# Side-chain replacements in a minibinder against ACYPI000676

The target is the ACYPI000676 protein from Macrosiphini aphids, or possibly one domain of it.

Target sequence: MKNWVDQIPFDQIIIKLDLPDTFNSWFIITELHLWMIFVRLMNEGTQGTMIRNFIMEALWNDVEFRSKKLATVSADVRHRQIKELSDQLRGALVGYDEGWLSNDMVLASMVWRRIFNKECNDPEKIELVVKYIRKQMSILQLQTFDSLFTKKDVKWIKFV

Starting design, an 82-residue minibinder: SEEEFRRYQDYLSDIYSFTHSEVEKSGRLTEEFERELWRFQMRVLSAWTVEQLREARRSLREILARRGISVEEVEERYRRAQ

Folding the sequences together gives this model.
């Protein structure tokens, strides 16, 4: 997990999009970037499937570690919250895939729902994310499988 | 099917929570046992196919068997508690 997410521009995204600096903002930003990696893995057959599973396991380890540090709740509540995050993640992956396979308006709708919780009235912020996704995805497509997944040298661009 | 996958994933996640609670209440939840149960849940949450969910359940069977616990009995108790 750490190697694939080390250079994600979390602070730039949070500041530019006026997101709260919370665990949830970290999770939805991570989720977006993992989705882009999964798109890049789409045609990598069995190796792609294995790497997706490994990335997901690493994610849930990180989530569990972070949730324990915030442990003001019982184990029961924590387990339910993590399960809910997993359901939200799977829904988000479907929504982002639908946007990616359709057009920028469908993708923008997903960004609005998932990143902004349907509460953004600034279309420029939504457009900024869609442009970032397009640019980032083209860079991921240019990187070799070996560079991305053997060396784990993902080139995350700045969020501007 | 996607619905079959989701139902089975939800079920195994419920089994994780139930097992964790039952073992904790009985005073048998060591740090090592808890880590192994979490590894099971992690596999459930990370699965993409029903076969991967079946593999996760097999690992739970092994985790519980090392402690003299039958996964089938845990599942039966879970169903009765519903």
């Amino acid at each position: 997990m750490k190697n694939w997410v080390d250079q994600i521009p979390f602070d730039q995204i949070i500041i530019k999009l006026d997101l709260p600096d919370t665990f949830n903002s970290w999770f939805i930003i991570t989720e977006l970037h993992l989705w882009m990696i999964f798109v890049r893995l789409m045609n990598e057959g069995t190796q792609g499937t294995m790497i997706r599973n490994f990335i997901m396991e690493a994610l849930w380890n990180d989530v569990e570690f972070r949730s324990k540090k915030l442990a003001t709740v019982s184990a029961d509540v924590r387990h339910r919250q993590i399960k809910e995050l997993s359901d939200q993640l799977r829904g988000a992956l479907v929504g982002y895939d639908e946007g990616w396979l359709s057009n920028d308006m469908v993708l923008a709708s997903m960004v609005w729902r998932r990143i902004f919780n349907k509460e953004c009235n600034d279309p420029e912020k939504i457009e900024l994310v869609v442009k970032y996704i397009r640019k980032q995805m083209s860079i991921l497509q240019l990187q070799t499988f070996d560079s991305l997944f053997t060396k784990k040298d993902v080139k995350w661009i700045k969020f501007v | 099917s996607e619905e079959e996958f989701r139902r089975y994933q939800d079920y195994l996640s419920d089994i994780y929570s139930f097992t964790h609670s039952e073992v904790e209440k009985s005073g048998r939840l060591t740090e090592e046992f808890e880590r192994e149960l979490w590894r099971f849940q992690m596999r459930v949450l990370s699965a993409w196919t029903v076969e991967q969910l079946r593999e996760a359940r097999r690992s739970l069977r092994e985790i519980l068997a090392r402690r003299g616990i039958s996964v089938e009995e845990v599942e039966e108790r879970y169903r009765r508690a519903q």

The site lies across target helices and mixes nonpolar side chains, including Met56, Trp60, Ile82 and Leu93, with polar and charged ones such as Asn53, Glu57, His79, Lys83 and Arg90. All structures and binding outcomes here are computed predictions, not assay results.

## Round 1: p.Arg43Glu/p.Leu45Gln

Compared with the starting design, the p.Arg43Glu/p.Leu45Gln variant is predicted to bind far more weakly. Binder Leu45, in helix 2, rests against target Trp60, Lys83 and Ser86, while Arg43 only grazes target Glu57. The variant cannot be placed reliably. Lost nonpolar packing is a plausible cause, but the two replacements are not separated.

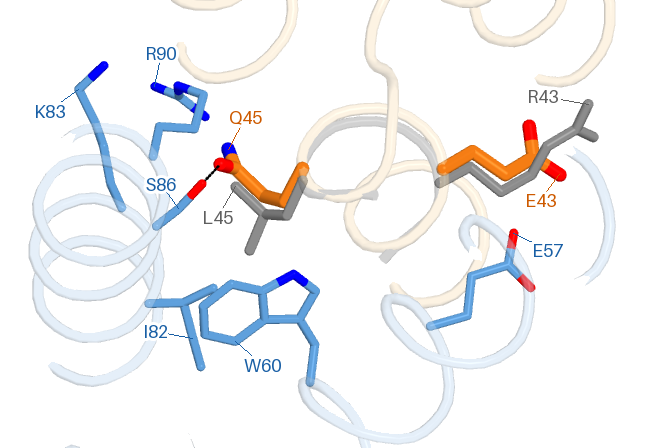
Replacements p.Arg43Glu/p.Leu45Gln, old side chains in gray and new in orange, with target Glu57, Trp60 and Lys83 in blue. The close-ups each come from a single predicted structure, whose polar contacts are dashed; the discussion ignores those that don't recur across predictions.

## Round 2: p.Met42Asn/p.Ala47Arg

Consider p.Met42Asn/p.Ala47Arg: it greatly hurts predicted binding. Binder Met42 originally touches target Asn61, and loop residue Ala47 hydrogen-bonds through its backbone to target Arg90. No dependable complex emerges, so repulsion between the new arginine and Arg90 is only a guess.

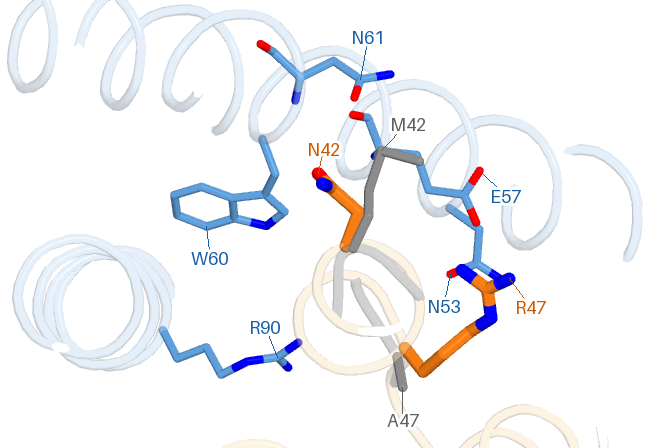
Replacements p.Met42Asn/p.Ala47Arg overlaid on the earlier pose, with target Glu57, Asn61 and Arg90.

## Round 3: p.Val44Tyr/p.Ala47Gln

Swap in p.Val44Tyr/p.Ala47Gln and the modelled binding ends up far weaker. Binder Val44 has no consistent partner, and Ala47 offers its backbone to target Arg90. Larger side chains might crowd the end of helix 2, though the variant's position is too uncertain to show this.

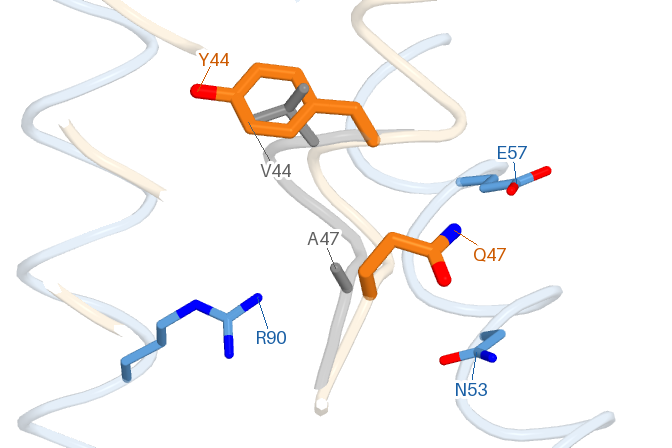
Replacements p.Val44Tyr/p.Ala47Gln overlaid on the earlier pose, with target Asn53, Glu57 and Arg90.

## Round 4: p.Leu45Trp

Against the best design so far, still the original, p.Leu45Trp is predicted to bind much more weakly. This lone replacement leaves no credible docking. Tryptophan is hydrophobic too, but probably too bulky for the space leucine fills between target Trp60, Lys83 and Ser86.

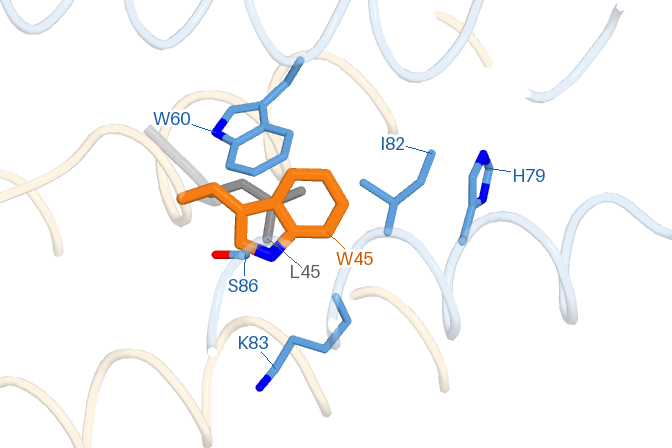
Replacement p.Leu45Trp with target Trp60, Ile82, Lys83 and Ser86.

## Round 5: p.Gln9Glu/p.Gln52Glu

Next is p.Gln9Glu/p.Gln52Glu, which helps predicted binding. Both glutamines make only glancing contact. Binder Glu9, in helix 1, now lies against target Arg90 and forms a salt bridge with it, despite the nearby negative charge of target Asp87. Binder Glu52, in helix 3, hydrogen-bonds to target Asn53, and the binder's Val44 backbone gains a bond to Arg90. Either replacement could be responsible, and both carry forward.

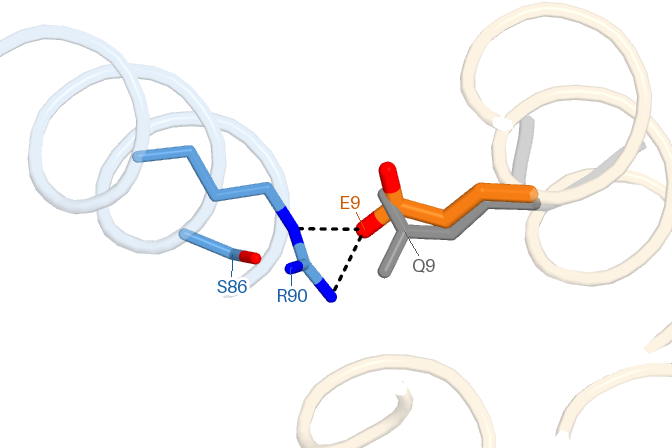
Replacement p.Gln9Glu with target Ser86 and Arg90.

## Round 6: p.Arg35Glu/p.Leu45Gln

Introduce p.Arg35Glu/p.Leu45Gln and computed affinity falls sharply. Binder position 35 has no lasting contact in either form. Gln45 keeps leucine's backbone bonds to target Trp60 and Arg90, and even adds a hydrogen bond to target Ser86. That bond may not repay the cost of burying a polar amide.

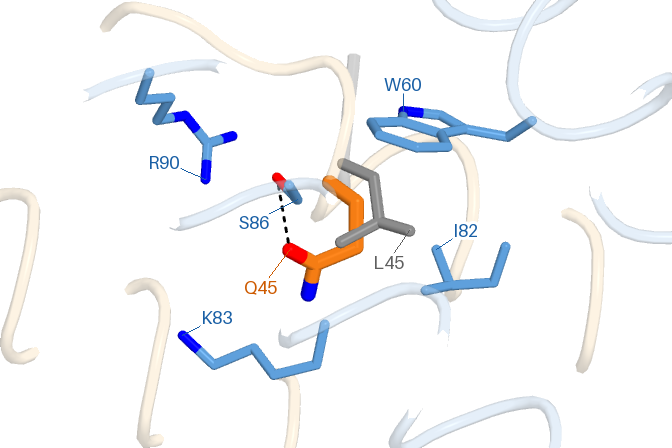
Replacement p.Leu45Gln with target Trp60, Ser86 and Arg90.

## Round 7: p.Ser46Ala/p.Ala47Asp

Beside the best design so far, p.Ser46Ala/p.Ala47Asp is expected to bind far more weakly. Binder Ser46 touches target Met56 and hydrogen-bonds to the backbone of target Glu57, while Ala47 bonds to target Arg90. Without a trustworthy complex, the lost hydroxyl and the added charge both remain suspects.

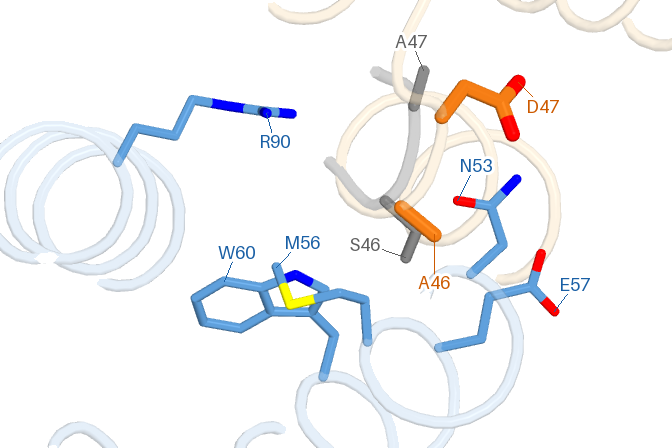
Replacements p.Ser46Ala/p.Ala47Asp overlaid on the earlier pose, with target Met56, Glu57 and Arg90.

## Round 8: p.Leu45Asp/p.Ala47Val

Take p.Leu45Asp/p.Ala47Val: it severely hurts modelled binding. Both binder positions keep their backbone bonds, and Asp45 still meets target Trp60 and Ser86. With these contacts preserved, a likely penalty is stripping water from a carboxylate, although the branched valine may contribute.

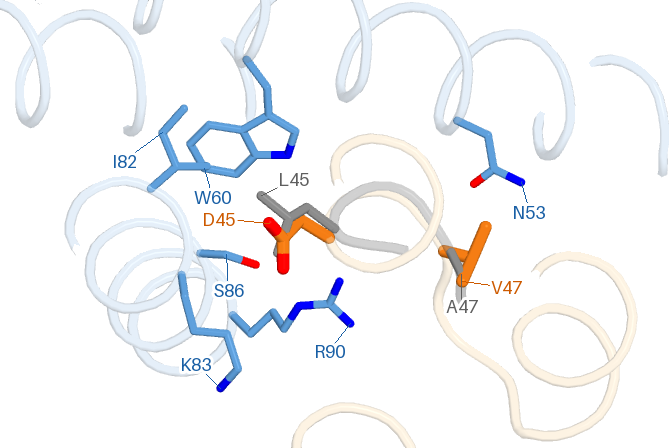
Replacements p.Leu45Asp/p.Ala47Val with target Trp60, Ser86 and Arg90.

## Round 9: p.Tyr16Thr/p.Trp48Glu

Put in p.Tyr16Thr/p.Trp48Glu and predicted binding becomes far weaker. Binder Trp48, in the loop, nestles among target Phe38, Arg52, Met56 and Leu93 and hydrogen-bonds to Asn53, whereas Glu48 holds none of them. Binder Thr16 still touches target His79 but lacks tyrosine's hydrogen bond. Vacating the largely nonpolar patch probably costs more, though neither change is tested alone.

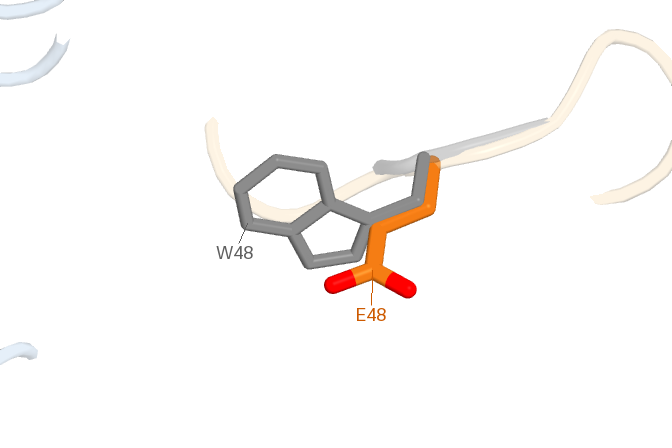
Replacement p.Trp48Glu, with the old binder overlaid on the new pose and no target residue near enough to draw.

## Round 10: p.Leu45Met

The p.Leu45Met variant and the best design so far are predicted to bind about equally. Binder Met45 retains the backbone bonds and the packing against target Trp60 and Ser86, and also reaches Ile82 and Lys83. A flexible nonpolar chain appears acceptable here, but leucine stays.

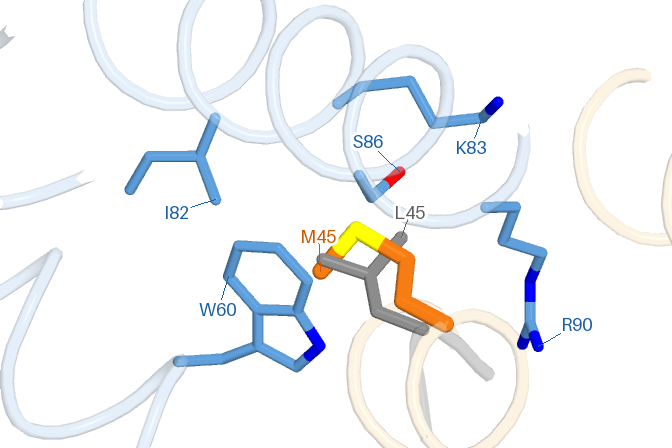
Replacement p.Leu45Met with target Trp60, Ile82, Lys83 and Ser86.

## Round 11: p.Arg6Asp/p.Ser46Asp

Now for p.Arg6Asp/p.Ser46Asp: it leaves computed binding essentially unchanged. Binder position 6 has no regular partner before or after. Asp46 stays against target Met56 and trades serine's bond to target Glu57 for one to Trp60, perhaps an even exchange. Neither replacement is kept.

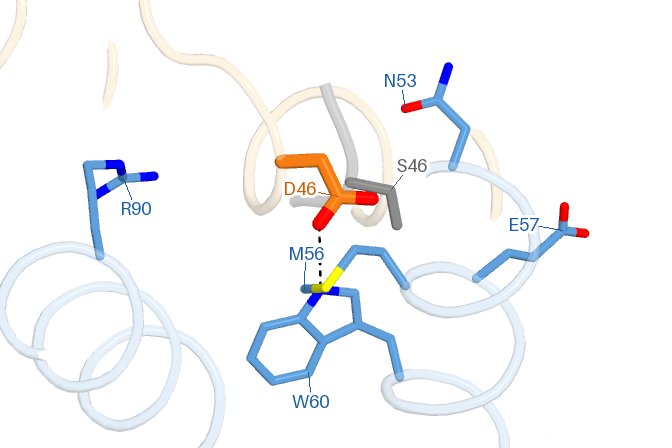
Replacement p.Ser46Asp with target Met56, Glu57 and Trp60.

## Round 12: p.Trp38Arg/p.Trp48Lys

Swap in p.Trp38Arg/p.Trp48Lys and expected affinity drops steeply. Binder Trp38 covers target Trp60, Glu64 and Ile82, and binder Trp48 covers the patch around target Met56. The variant finds no convincing placement, plausibly because flexible cations cannot stand in for broad aromatic rings.

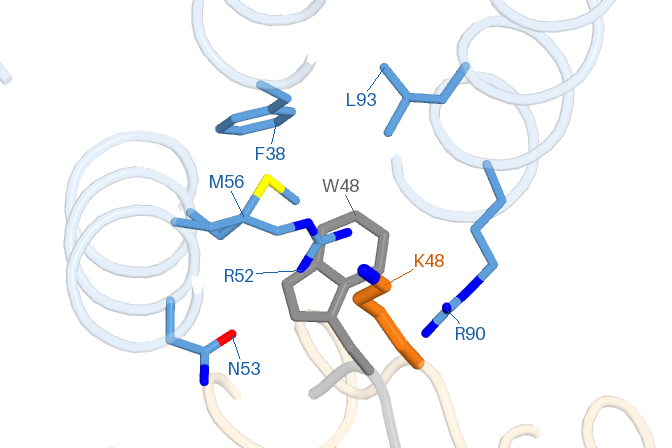
Replacement p.Trp48Lys with target Phe38, Arg52, Met56 and Leu93.

## Round 13: p.Ser46Ala/p.Trp48Arg

Relative to the best design so far, p.Ser46Ala/p.Trp48Arg is predicted to bind much more weakly. Binder Ala46 still touches target Met56 but loses the bond to Glu57. Of tryptophan's partners, binder Arg48 keeps only target Arg52, a like charge. Lost packing, repulsion and the missing bonds may all contribute.

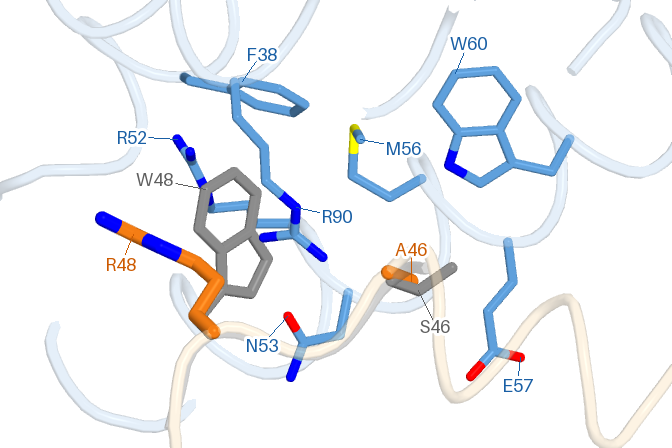
Replacements p.Ser46Ala/p.Trp48Arg with target Arg52, Met56, Glu57 and Leu93.

## Round 14: p.His20Lys/p.Val44Ser

Consider p.His20Lys/p.Val44Ser: it hurts predicted binding. Binder Lys20 exchanges histidine's contact with target His79 for a salt bridge to target Asp76. Binder Ser44 loses valine's backbone bond to target Arg90 and merely brushes it. The new ion pair apparently fails to offset these losses.

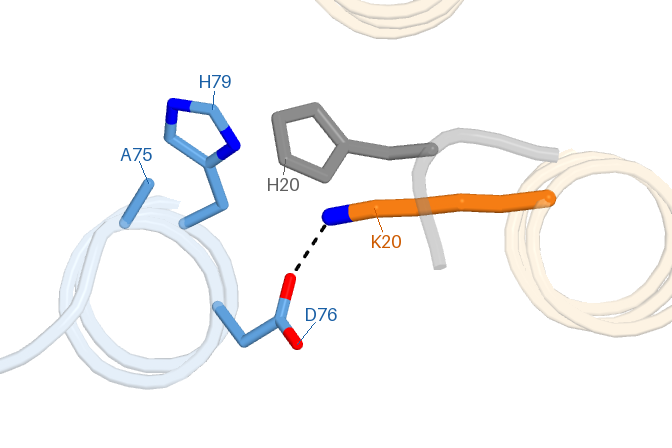
Replacement p.His20Lys with target Ala75, Asp76 and His79.

## Round 15: p.Met42Arg/p.Arg67Tyr

Introduce p.Met42Arg/p.Arg67Tyr and modelled binding ends up stronger. Binder Met42 simply leans on target Asn61. Arg42 keeps that contact, adds a hydrogen bond to it, and reaches target Glu57 to form a salt bridge. Binder position 67 makes no stable contact either way, so Arg42 is the likelier, though unproven, cause. Both replacements carry forward.

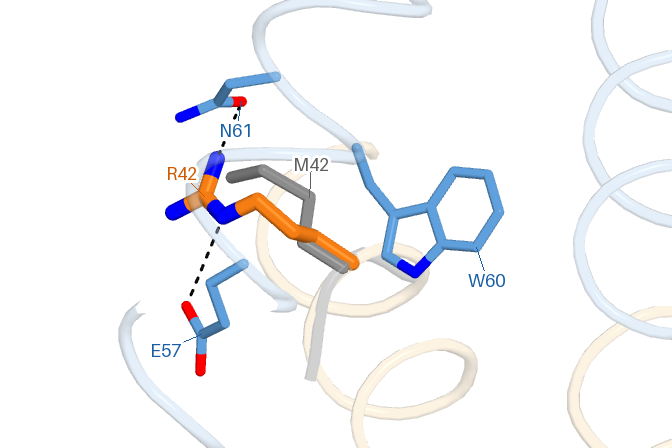
Replacement p.Met42Arg with target Glu57, Trp60 and Asn61.

## Round 16: p.Gln41Trp

Against the best design so far, p.Gln41Trp is predicted to bind more tightly. Binder Gln41 has no settled partner, whereas Trp41 spreads over target His79, Ile82 and Lys83. Binder Trp38 gives up its own contact with Ile82, but the newly covered surface seems to outweigh that. The replacement is kept.

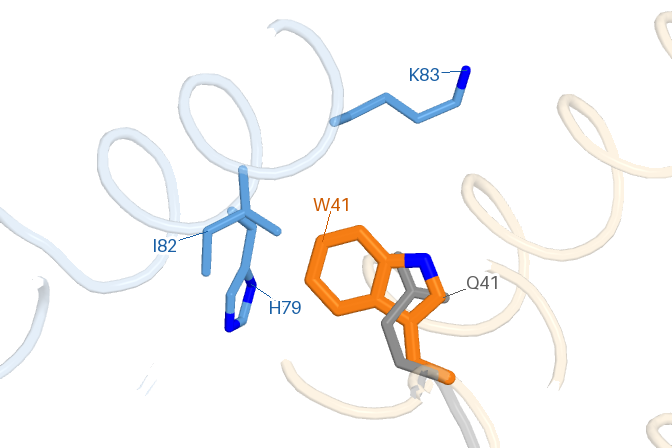
Replacement p.Gln41Trp with target His79, Ile82 and Lys83.

## What this target wants from a binder

The overall best design carries p.Gln9Glu/p.Gln41Trp/p.Met42Arg/p.Gln52Glu/p.Arg67Tyr. It is predicted to bind far better than the start, with a confidently modelled interface.

Final sequence: SEEEFRRYEDYLSDIYSFTHSEVEKSGRLTEEFERELWRFWRRVLSAWTVEELREARRSLREILARYGISVEEVEERYRRAQ

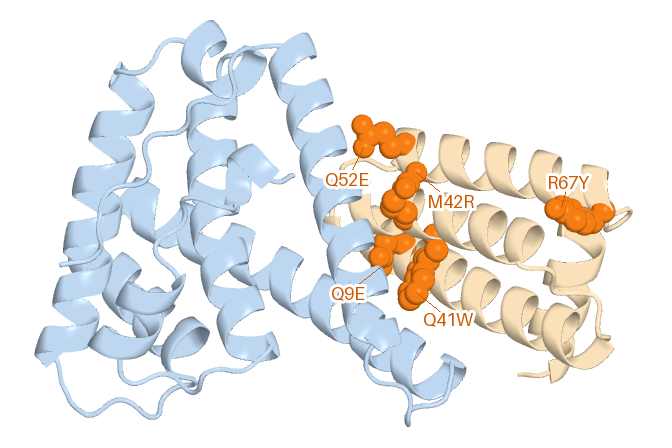
The whole final complex, with the target pale blue, the binder pale orange and side chains changed from the start as orange spheres.

The predictions favor an interface built on binder helix 2 and the following loop. They prefer tryptophan at 41 against target His79, Ile82 and Lys83, and leucine or methionine at 45 against target Trp60. Paired replacements also support tryptophan at 48, by target Met56 and Leu93, and less clearly at 38.

Around this core, the favored binder has Arg42 facing target Glu57 and Asn61, and Glu52 facing target Asn53. Its Glu9 pairs with a target cation, initially Arg90 and finally Lys83. Each of these arrives with a second replacement, so individual credit is uncertain.

The predictions argue against polar, charged or oversized side chains at binder position 45, and against charge at 48. Binder Val44 and Ala47, whose backbones bond to target Arg90, seem best left alone: every variant altering them fares worse, although neither is ever replaced by itself.